The target is large ribosomal subunit protein uL29c from Nemaliophycidae.

Target sequence: MEELKLEDIRKMDDATLETKILEIKKILFDFRMKQATKQSLKPHILKLYKTQLSQIMTIQHEKYVKL

Starting antibody Fv, with the heavy chain (HC) and light chain (LC) each numbered sequentially: VH: QVQLVQSGAEVKKPGASVKVSCKASGYTSTRSSAHWVRQAPGQGLEWMGRIIFENGETKYAPRLQDRVTMTRDTSTSTVYMELSSLRSEDTAVYYCARVFLLPPYTMRVWGQGTTVTVSS VL: DVVMTQSPLSLPVTLGQPASISCKSSQSLVDSNGDINLNWFQQRPGQSPRRLIYKNKKSDSGVPDRFSGSGSGTDFTLKISRVEAEDVGVYYCMQNSGSYATFGQGTRLEIK

Co-folded model of the target and the binder:
Amino acid sequence: MEELKLEDIRKMDDATLETKILEIKKILFDFRMKQATKQSLKPHILKLYKTQLSQIMTIQHEKYVKL
Amino acid sequence: QVQLVQSGAEVKKPGASVKVSCKASGYTSTRSSAHWVRQAPGQGLEWMGRIIFENGETKYAPRLQDRVTMTRDTSTSTVYMELSSLRSEDTAVYYCARVFLLPPYTMRVWGQGTTVTVSS
Amino acid sequence: DVVMTQSPLSLPVTLGQPASISCKSSQSLVDSNGDINLNWFQQRPGQSPRRLIYKNKKSDSGVPDRFSGSGSGTDFTLKISRVEAEDVGVYYCMQNSGSYATFGQGTRLEIK
């Protein structure tokens, strides 16, 4: 999954935001499965996905705060 | 299908307080917000404030900040608006408008309104 | 406070004809992300309000495409391309840039 820019995330509609959240959660779950089977993954990629998830969820939050 | 039910009409004297409730049914998540908008007889809409259901964070219209309090109860999916030191100009219909995150979309629902009459 | 001024306050229209409602803000509604924080609401007789347009030009779900918004940082227009009987009601612009929201005074749309 390629790195998303903040400005591109802000242009996404509700459905696209939710799809991206689910995709990233699946990737992070797969990382935990690989850790449990002692498979090695690069830490910077894990941090990238965690950061992306946080950004996307913050923008999703903004959408249901406004009237 | 999310529905909002507001508490019933109230008649109050000047100086009293009123607490209006707004209960959601058909939605169990805390990812939502609630706004209160009032409408005096024959007048336009006035935004009073909002509460974020997740954490209880509030923002109030500056004209009402000293008299309005908004709270929520996550276990009953209910939000409350309390207006104190009532005056005759507070006579209005009070609407609850809630915004729910219902993936993949955001859903907006308005309550039926609660009439509050302040008379001496 | 941001003041929202609508015109006209009363708008009689013939069925099937277009209608335009103007809204002017006392300050720019463009935020740091480039979004225009201007919304349009409809209140039909005896009903609760309903949002039609947000961010100046985006339609809410279920809103007929005959409703459209236009304008710039302080001057905005709601257009109804062909007025139908169900469009009778009061229309409000609302700004929500920053922490607070402010409604215009409303425009009453009636069928002639």

Every structure and effect described here comes from computational prediction, not from measurement.

The first variant combines HC S32->M, HC L101->N and LC N33->D, and predicted binding to the target is impaired. In CDR-H3, HC L101 lies against target Q60 and Y64, whereas the asparagine keeps only Y64. The new LC aspartate adds a salt bridge to target R10, and HC position 32 only grazes Y64 with either side chain. Elsewhere, HC R108 picks up target L67 and HC S33 loses its packing against V65. Losing the leucine's nonpolar surface may outweigh the salt bridge, but the three mutations can't be judged separately. The starting design remains the incumbent.

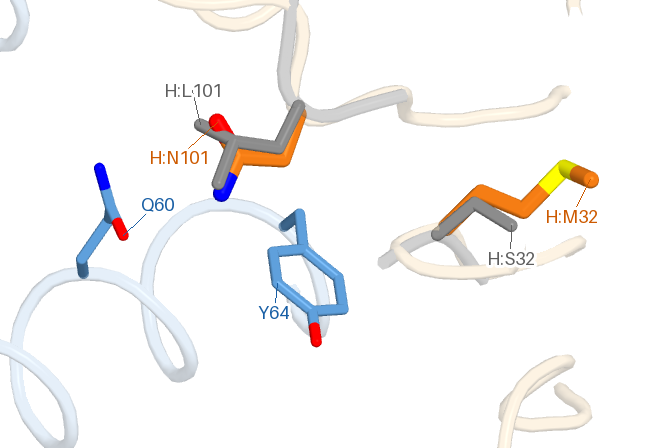
HC L101->N and HC S32->M near target Q60 and Y64, with old side chains in gray, new ones in orange and target residues in blue. The close-ups each come from a single predicted structure, whose polar contacts are dashed; the description keeps to bonds found in a majority of the models.

With HC R31->E in place, the binder roughly matches the incumbent in predicted affinity. This CDR-H1 arginine hydrogen bonds to target Q60 and rests against Y64. Glutamate gives up the bond but keeps the packing, which suggests that neither the Q60 bond nor the positive charge counts for much here. The mutation is not kept.

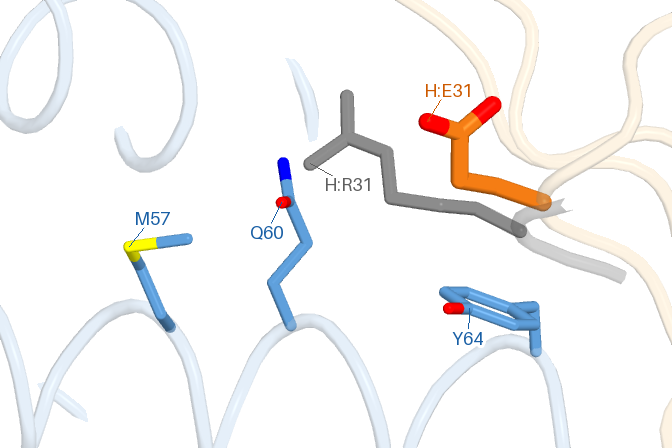
HC R31->E with target M57, Q60 and Y64.

The model suggests that LC D60->N leaves affinity about where it was. Neither side chain at this CDR-L2 position has a lasting contact with the target, so it makes sense that removing the charge does little. HC W110 loses its contact with target L67 at no evident cost, and the incumbent stays.

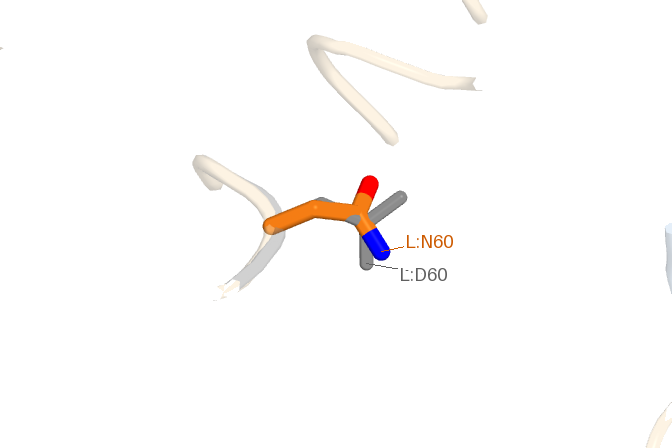
LC D60->N, with the old binder overlaid on the new pose and no target residue near enough to draw.

For the LC N96->D variant, the computed strength of binding persists. The CDR-L3 backbone here hydrogen bonds to target K66 in both versions, and aspartate adds packing and a salt bridge to that lysine, while LC M94 loses contact with target L67. A new charge pair has to pay for the water it displaces, which may be why there is no net gain. Asparagine is retained.

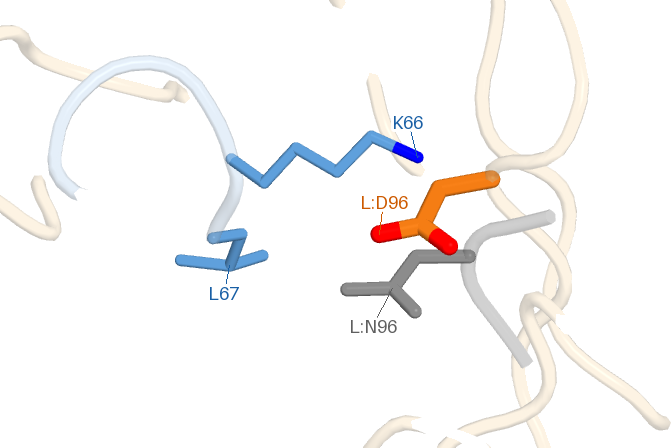
LC N96->D beside target K66 and L67.

Under HC P104->F, binding is predicted to improve. The proline in CDR-H3 touches target A15 and shares a main-chain hydrogen bond with it. Phenylalanine preserves both interactions and also reaches E18 on the same helix. HC P103 gives up its own E18 contact, HC S33 loses its bond to the V65 backbone, and HC W110 comes off L67. The likely explanation is that the aromatic ring covers the helix surface well enough to outweigh those losses. This variant becomes the incumbent.

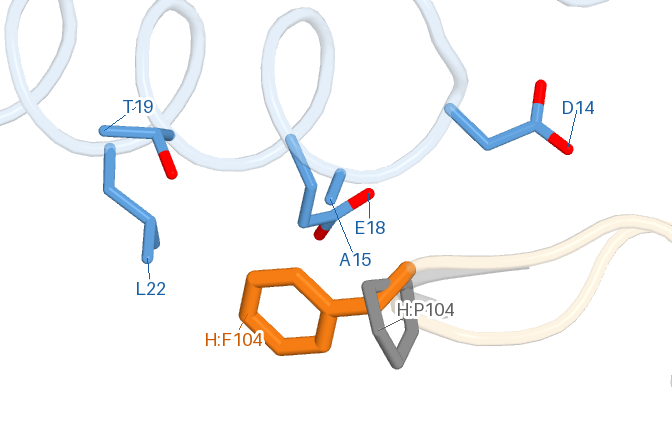
HC P104->F with target D14, A15, E18, T19 and L22.

With HC T106->I added, the binder is predicted to outperform the incumbent. This CDR-H3 threonine hydrogen bonds to target D14 through both its backbone and its side chain. Isoleucine keeps the backbone bond and trades the hydroxyl's bond for packing against D14 and K63. Both amino acids are beta-branched, so the loop plausibly gains nonpolar contact with little change in shape. Even charged target residues offer carbon atoms to pack against. The mutation is carried forward alongside HC F104.

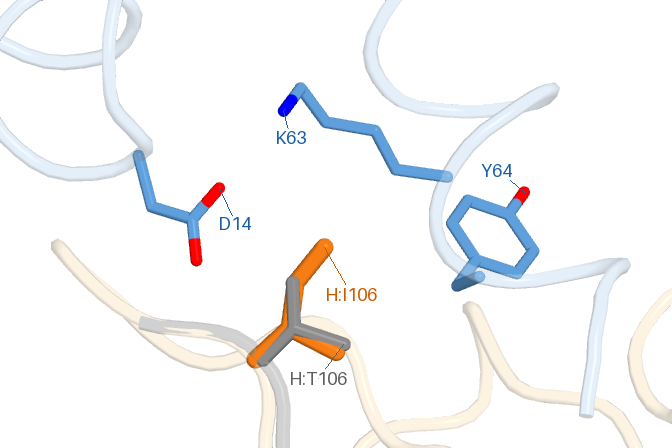
HC T106->I with target D14, K63 and Y64.

According to the model, HC M107->Q leaves affinity lower than before. Neither residue makes a consistent target contact, so the contacts don't explain the drop. Methionine might support the base of CDR-H3 from within the antibody, but that is a guess. The incumbent keeps it.

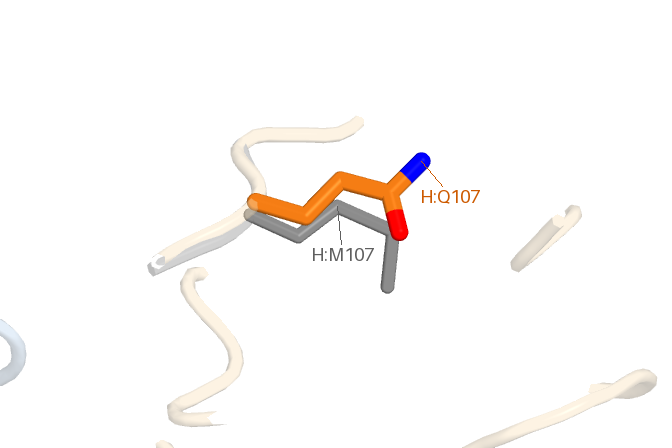
HC M107->Q, with no target residue close enough to show.

For the variant carrying HC V99->Q, LC G98->L and LC A101->P, the predicted strength of binding grows. HC position 99 sits against target Y64 before and after, and neither CDR-L3 position settles against the target. The differences turn up elsewhere: HC F104 extends to target L22, HC I106 meets Y64, and LC N39 hydrogen bonds to the L67 backbone. Hydrogen bonds from LC N33 to R10 and from the LC N96 backbone to K66 disappear. This looks like a small reseating of the loops, though the comparison can't say which mutation is responsible. All three enter the incumbent.

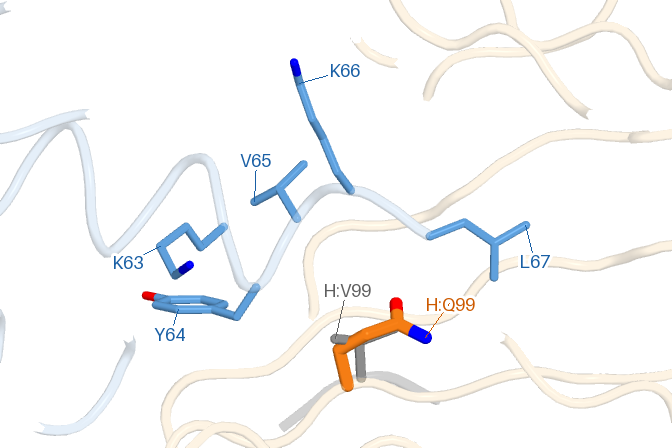
HC V99->Q beside target residues K63 through L67.

Under HC S33->W, LC N33->Q and LC K55->E, modelled binding is severely impaired. In the incumbent, HC S33 bonds to the backbone of target Y64 and nestles against V65, LC N33 touches R10, and LC K55 bonds to the R10 backbone. The variant can't be placed reliably on the target, so its contacts are unknown. Tryptophan may be too large for the serine's space, and glutamate can't donate a hydrogen bond as lysine does, but neither explanation is tested alone. All three mutations are dropped.

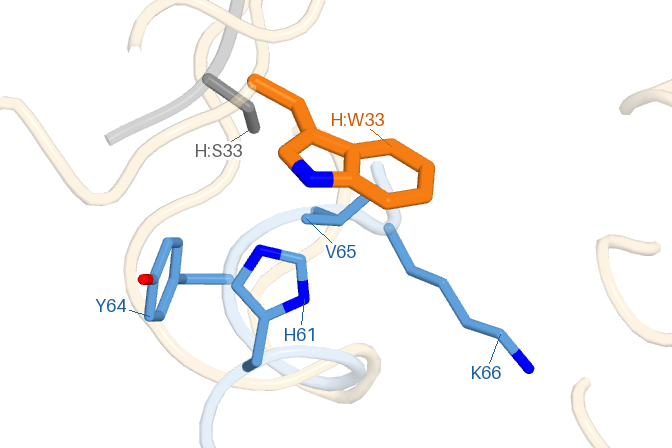
HC S33->W overlaid on the earlier design's pose, with target H61, Y64, V65 and K66.

With LC N37->D in place, the binder is expected to bind about as well as the incumbent. The hydrogen bond from this CDR-L1 position to target K66 becomes a salt bridge. HC Q99 gains packing against K66, and hydrogen bonds return between HC S33 and V65 and between LC N96 and K66. However, LC N39 and LC R51 both lose their bonds to the L67 backbone. The gains and losses seem to cancel, and the incumbent is unchanged.

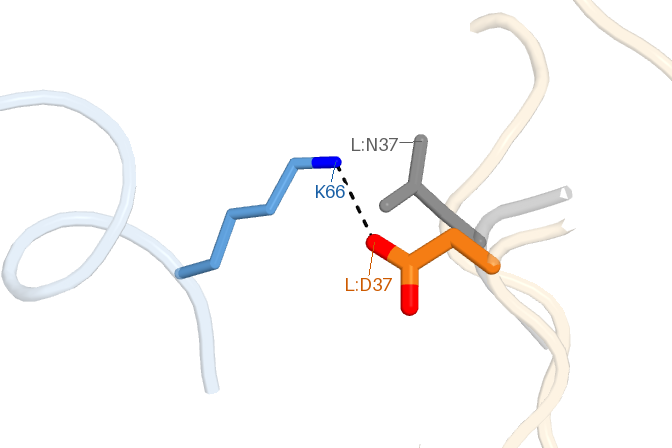
LC N37->D next to target K66.

The model suggests that HC F104->H, HC R108->D and LC N33->D together leave affinity far lower than before. No trustworthy bound arrangement emerges, so only the old contacts can guide us. HC F104 covers target A15, E18 and L22, HC R108 bonds to the backbone of K63 and K66, and LC N33 rests against R10. Histidine is smaller and more polar than phenylalanine, and aspartate can't replace arginine as a donor to backbone carbonyls. Either could contribute, as could the LC mutation. The variant is discarded.

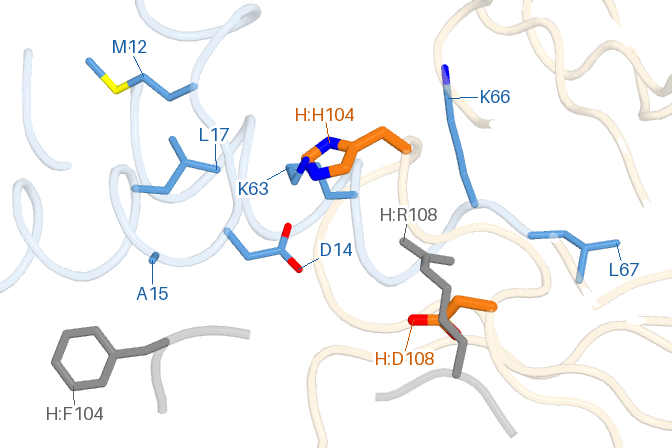
HC F104->H and HC R108->D overlaid on the earlier design's pose, with target residues including D14, A15, K63 and K66.

For the LC V30->L variant, predicted binding strength holds roughly steady. This CDR-L1 position has no persistent target contact with either residue, and a conservative hydrophobic swap appears to be tolerated. Valine stays.

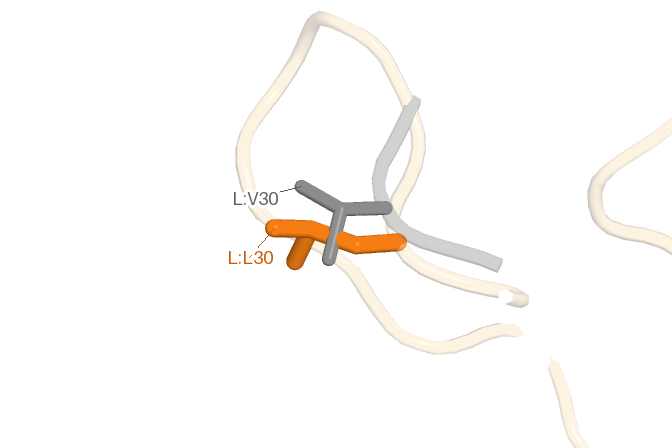
LC V30->L, with no target residue within drawing range.

Under the reversion HC Q99->V, computed binding is impaired. Both residues contact target Y64, but with valine LC K55 loses its bond to the R10 backbone, while HC W110 regains L67. This isolates one member of the earlier triple mutation: glutamine helps when LC L98 and LC P101 are present, perhaps by influencing how the target sits across the two chains. What those two LC mutations contribute is still unresolved. The incumbent keeps glutamine.

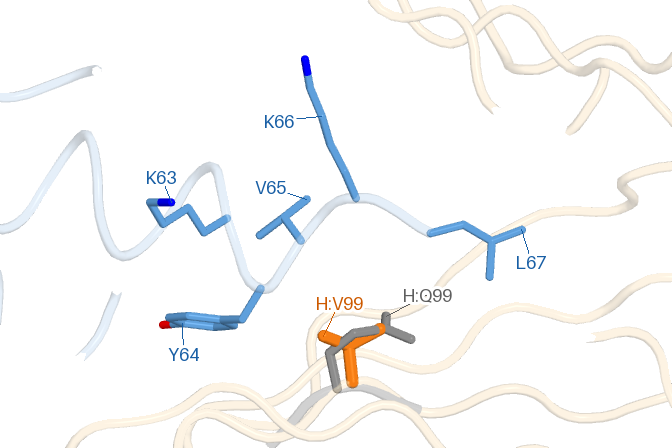
HC Q99->V beside target residues K63 through L67.

With HC H35->M in place, the binder is predicted to underperform the incumbent by a wide margin. This CDR-H1 histidine hydrogen bonds to the backbone of target V65 and L67 and lies against K66 and L67. Methionine retains only the L67 packing. HC R108 also loses its bond to the K66 backbone, as does LC K55 with the R10 backbone. The polar ring probably holds the target's C-terminal tail in position, a job that a flexible, nonpolar side chain is poorly suited to. Histidine stays.

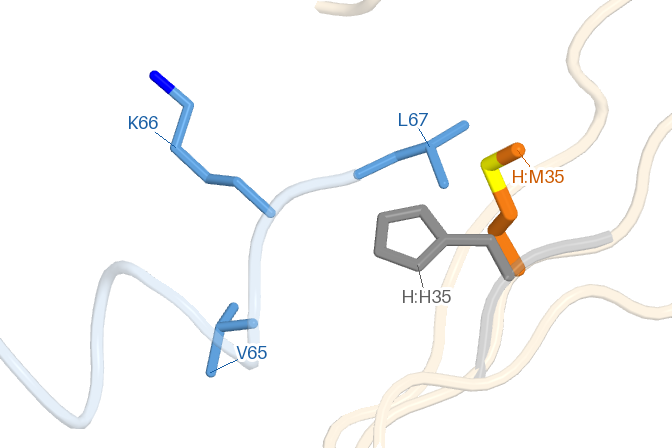
HC H35->M with target V65, K66 and L67.

The model indicates that HC R31->Q, HC H35->Y and HC E54->K leave affinity much lower than before. In the incumbent, HC R31 and HC E54 both touch target Y64, the glutamate also hydrogen bonds to it, and HC H35 holds the tail. The variant has no dependable docked position to compare with. The earlier tolerance at HC position 31 and sensitivity at 35 make the bulky tyrosine a reasonable suspect, but the charge reversal at 54 could matter too. None of these mutations is adopted.

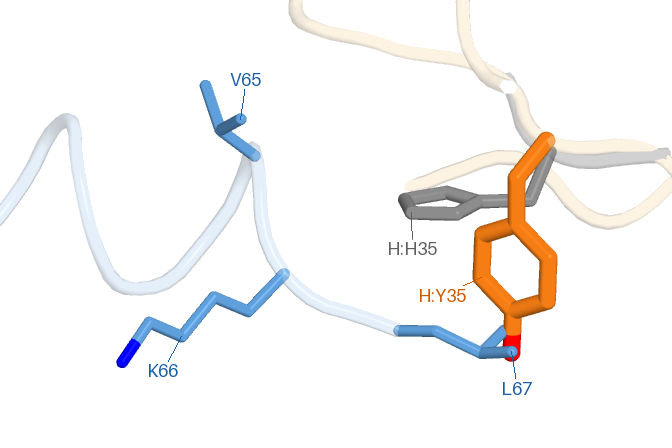
HC H35->Y overlaid on the earlier design's pose, with target V65, K66 and L67.

The best design overall carries HC V99->Q, HC P104->F, HC T106->I, LC G98->L and LC A101->P. Its predicted binding is far better than that of the starting Fv, with moderate confidence in the modelled interface.

Final sequence: VH: QVQLVQSGAEVKKPGASVKVSCKASGYTSTRSSAHWVRQAPGQGLEWMGRIIFENGETKYAPRLQDRVTMTRDTSTSTVYMELSSLRSEDTAVYYCARQFLLPFYIMRVWGQGTTVTVSS VL: DVVMTQSPLSLPVTLGQPASISCKSSQSLVDSNGDINLNWFQQRPGQSPRRLIYKNKKSDSGVPDRFSGSGSGTDFTLKISRVEAEDVGVYYCMQNSLSYPTFGQGTRLEIK

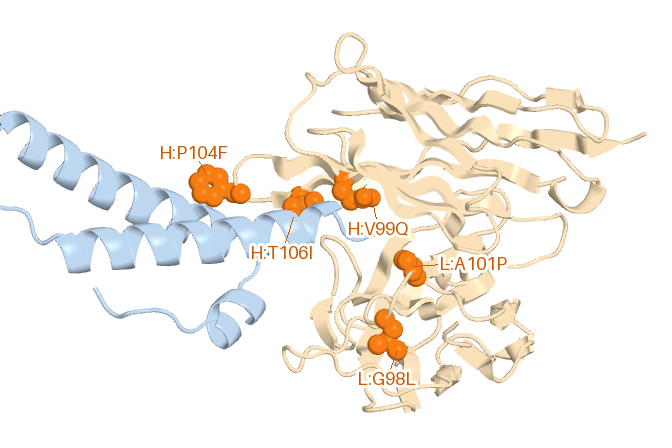
The final complex, with the target in pale blue, the binder in pale orange and side chains that differ from the start as orange spheres.

For this target, the predictions favor a binder that holds the C-terminal backbone with polar side chains and covers the nearby helical surface with hydrophobic ones. On the tail, histidine at HC 35 has the clearest support. It is accompanied by a small serine at HC 33 and hydrogen-bond donors at HC R108, LC N39 and LC R51, while LC F41 and LC M94 cushion target L67. On the helices, the preferred residues are an aromatic at HC 104, over target A15, E18 and L22, and a branched hydrophobe at HC 106, against D14, K63 and Y64. Around Y64, glutamine is favored over valine at HC 99. HC L101 and HC E54 also look worth keeping, although they are only ever changed in combinations.

The predictions argue against replacing HC H35 with a nonpolar side chain or HC M107 with a polar one and, less certainly, against crowding the tail with large aromatics or turning its hydrogen-bond donors into acids. Added salt bridges to target K66 bring no computed gain, so closer packing from CDR-H3 looks more useful than extra charge pairing.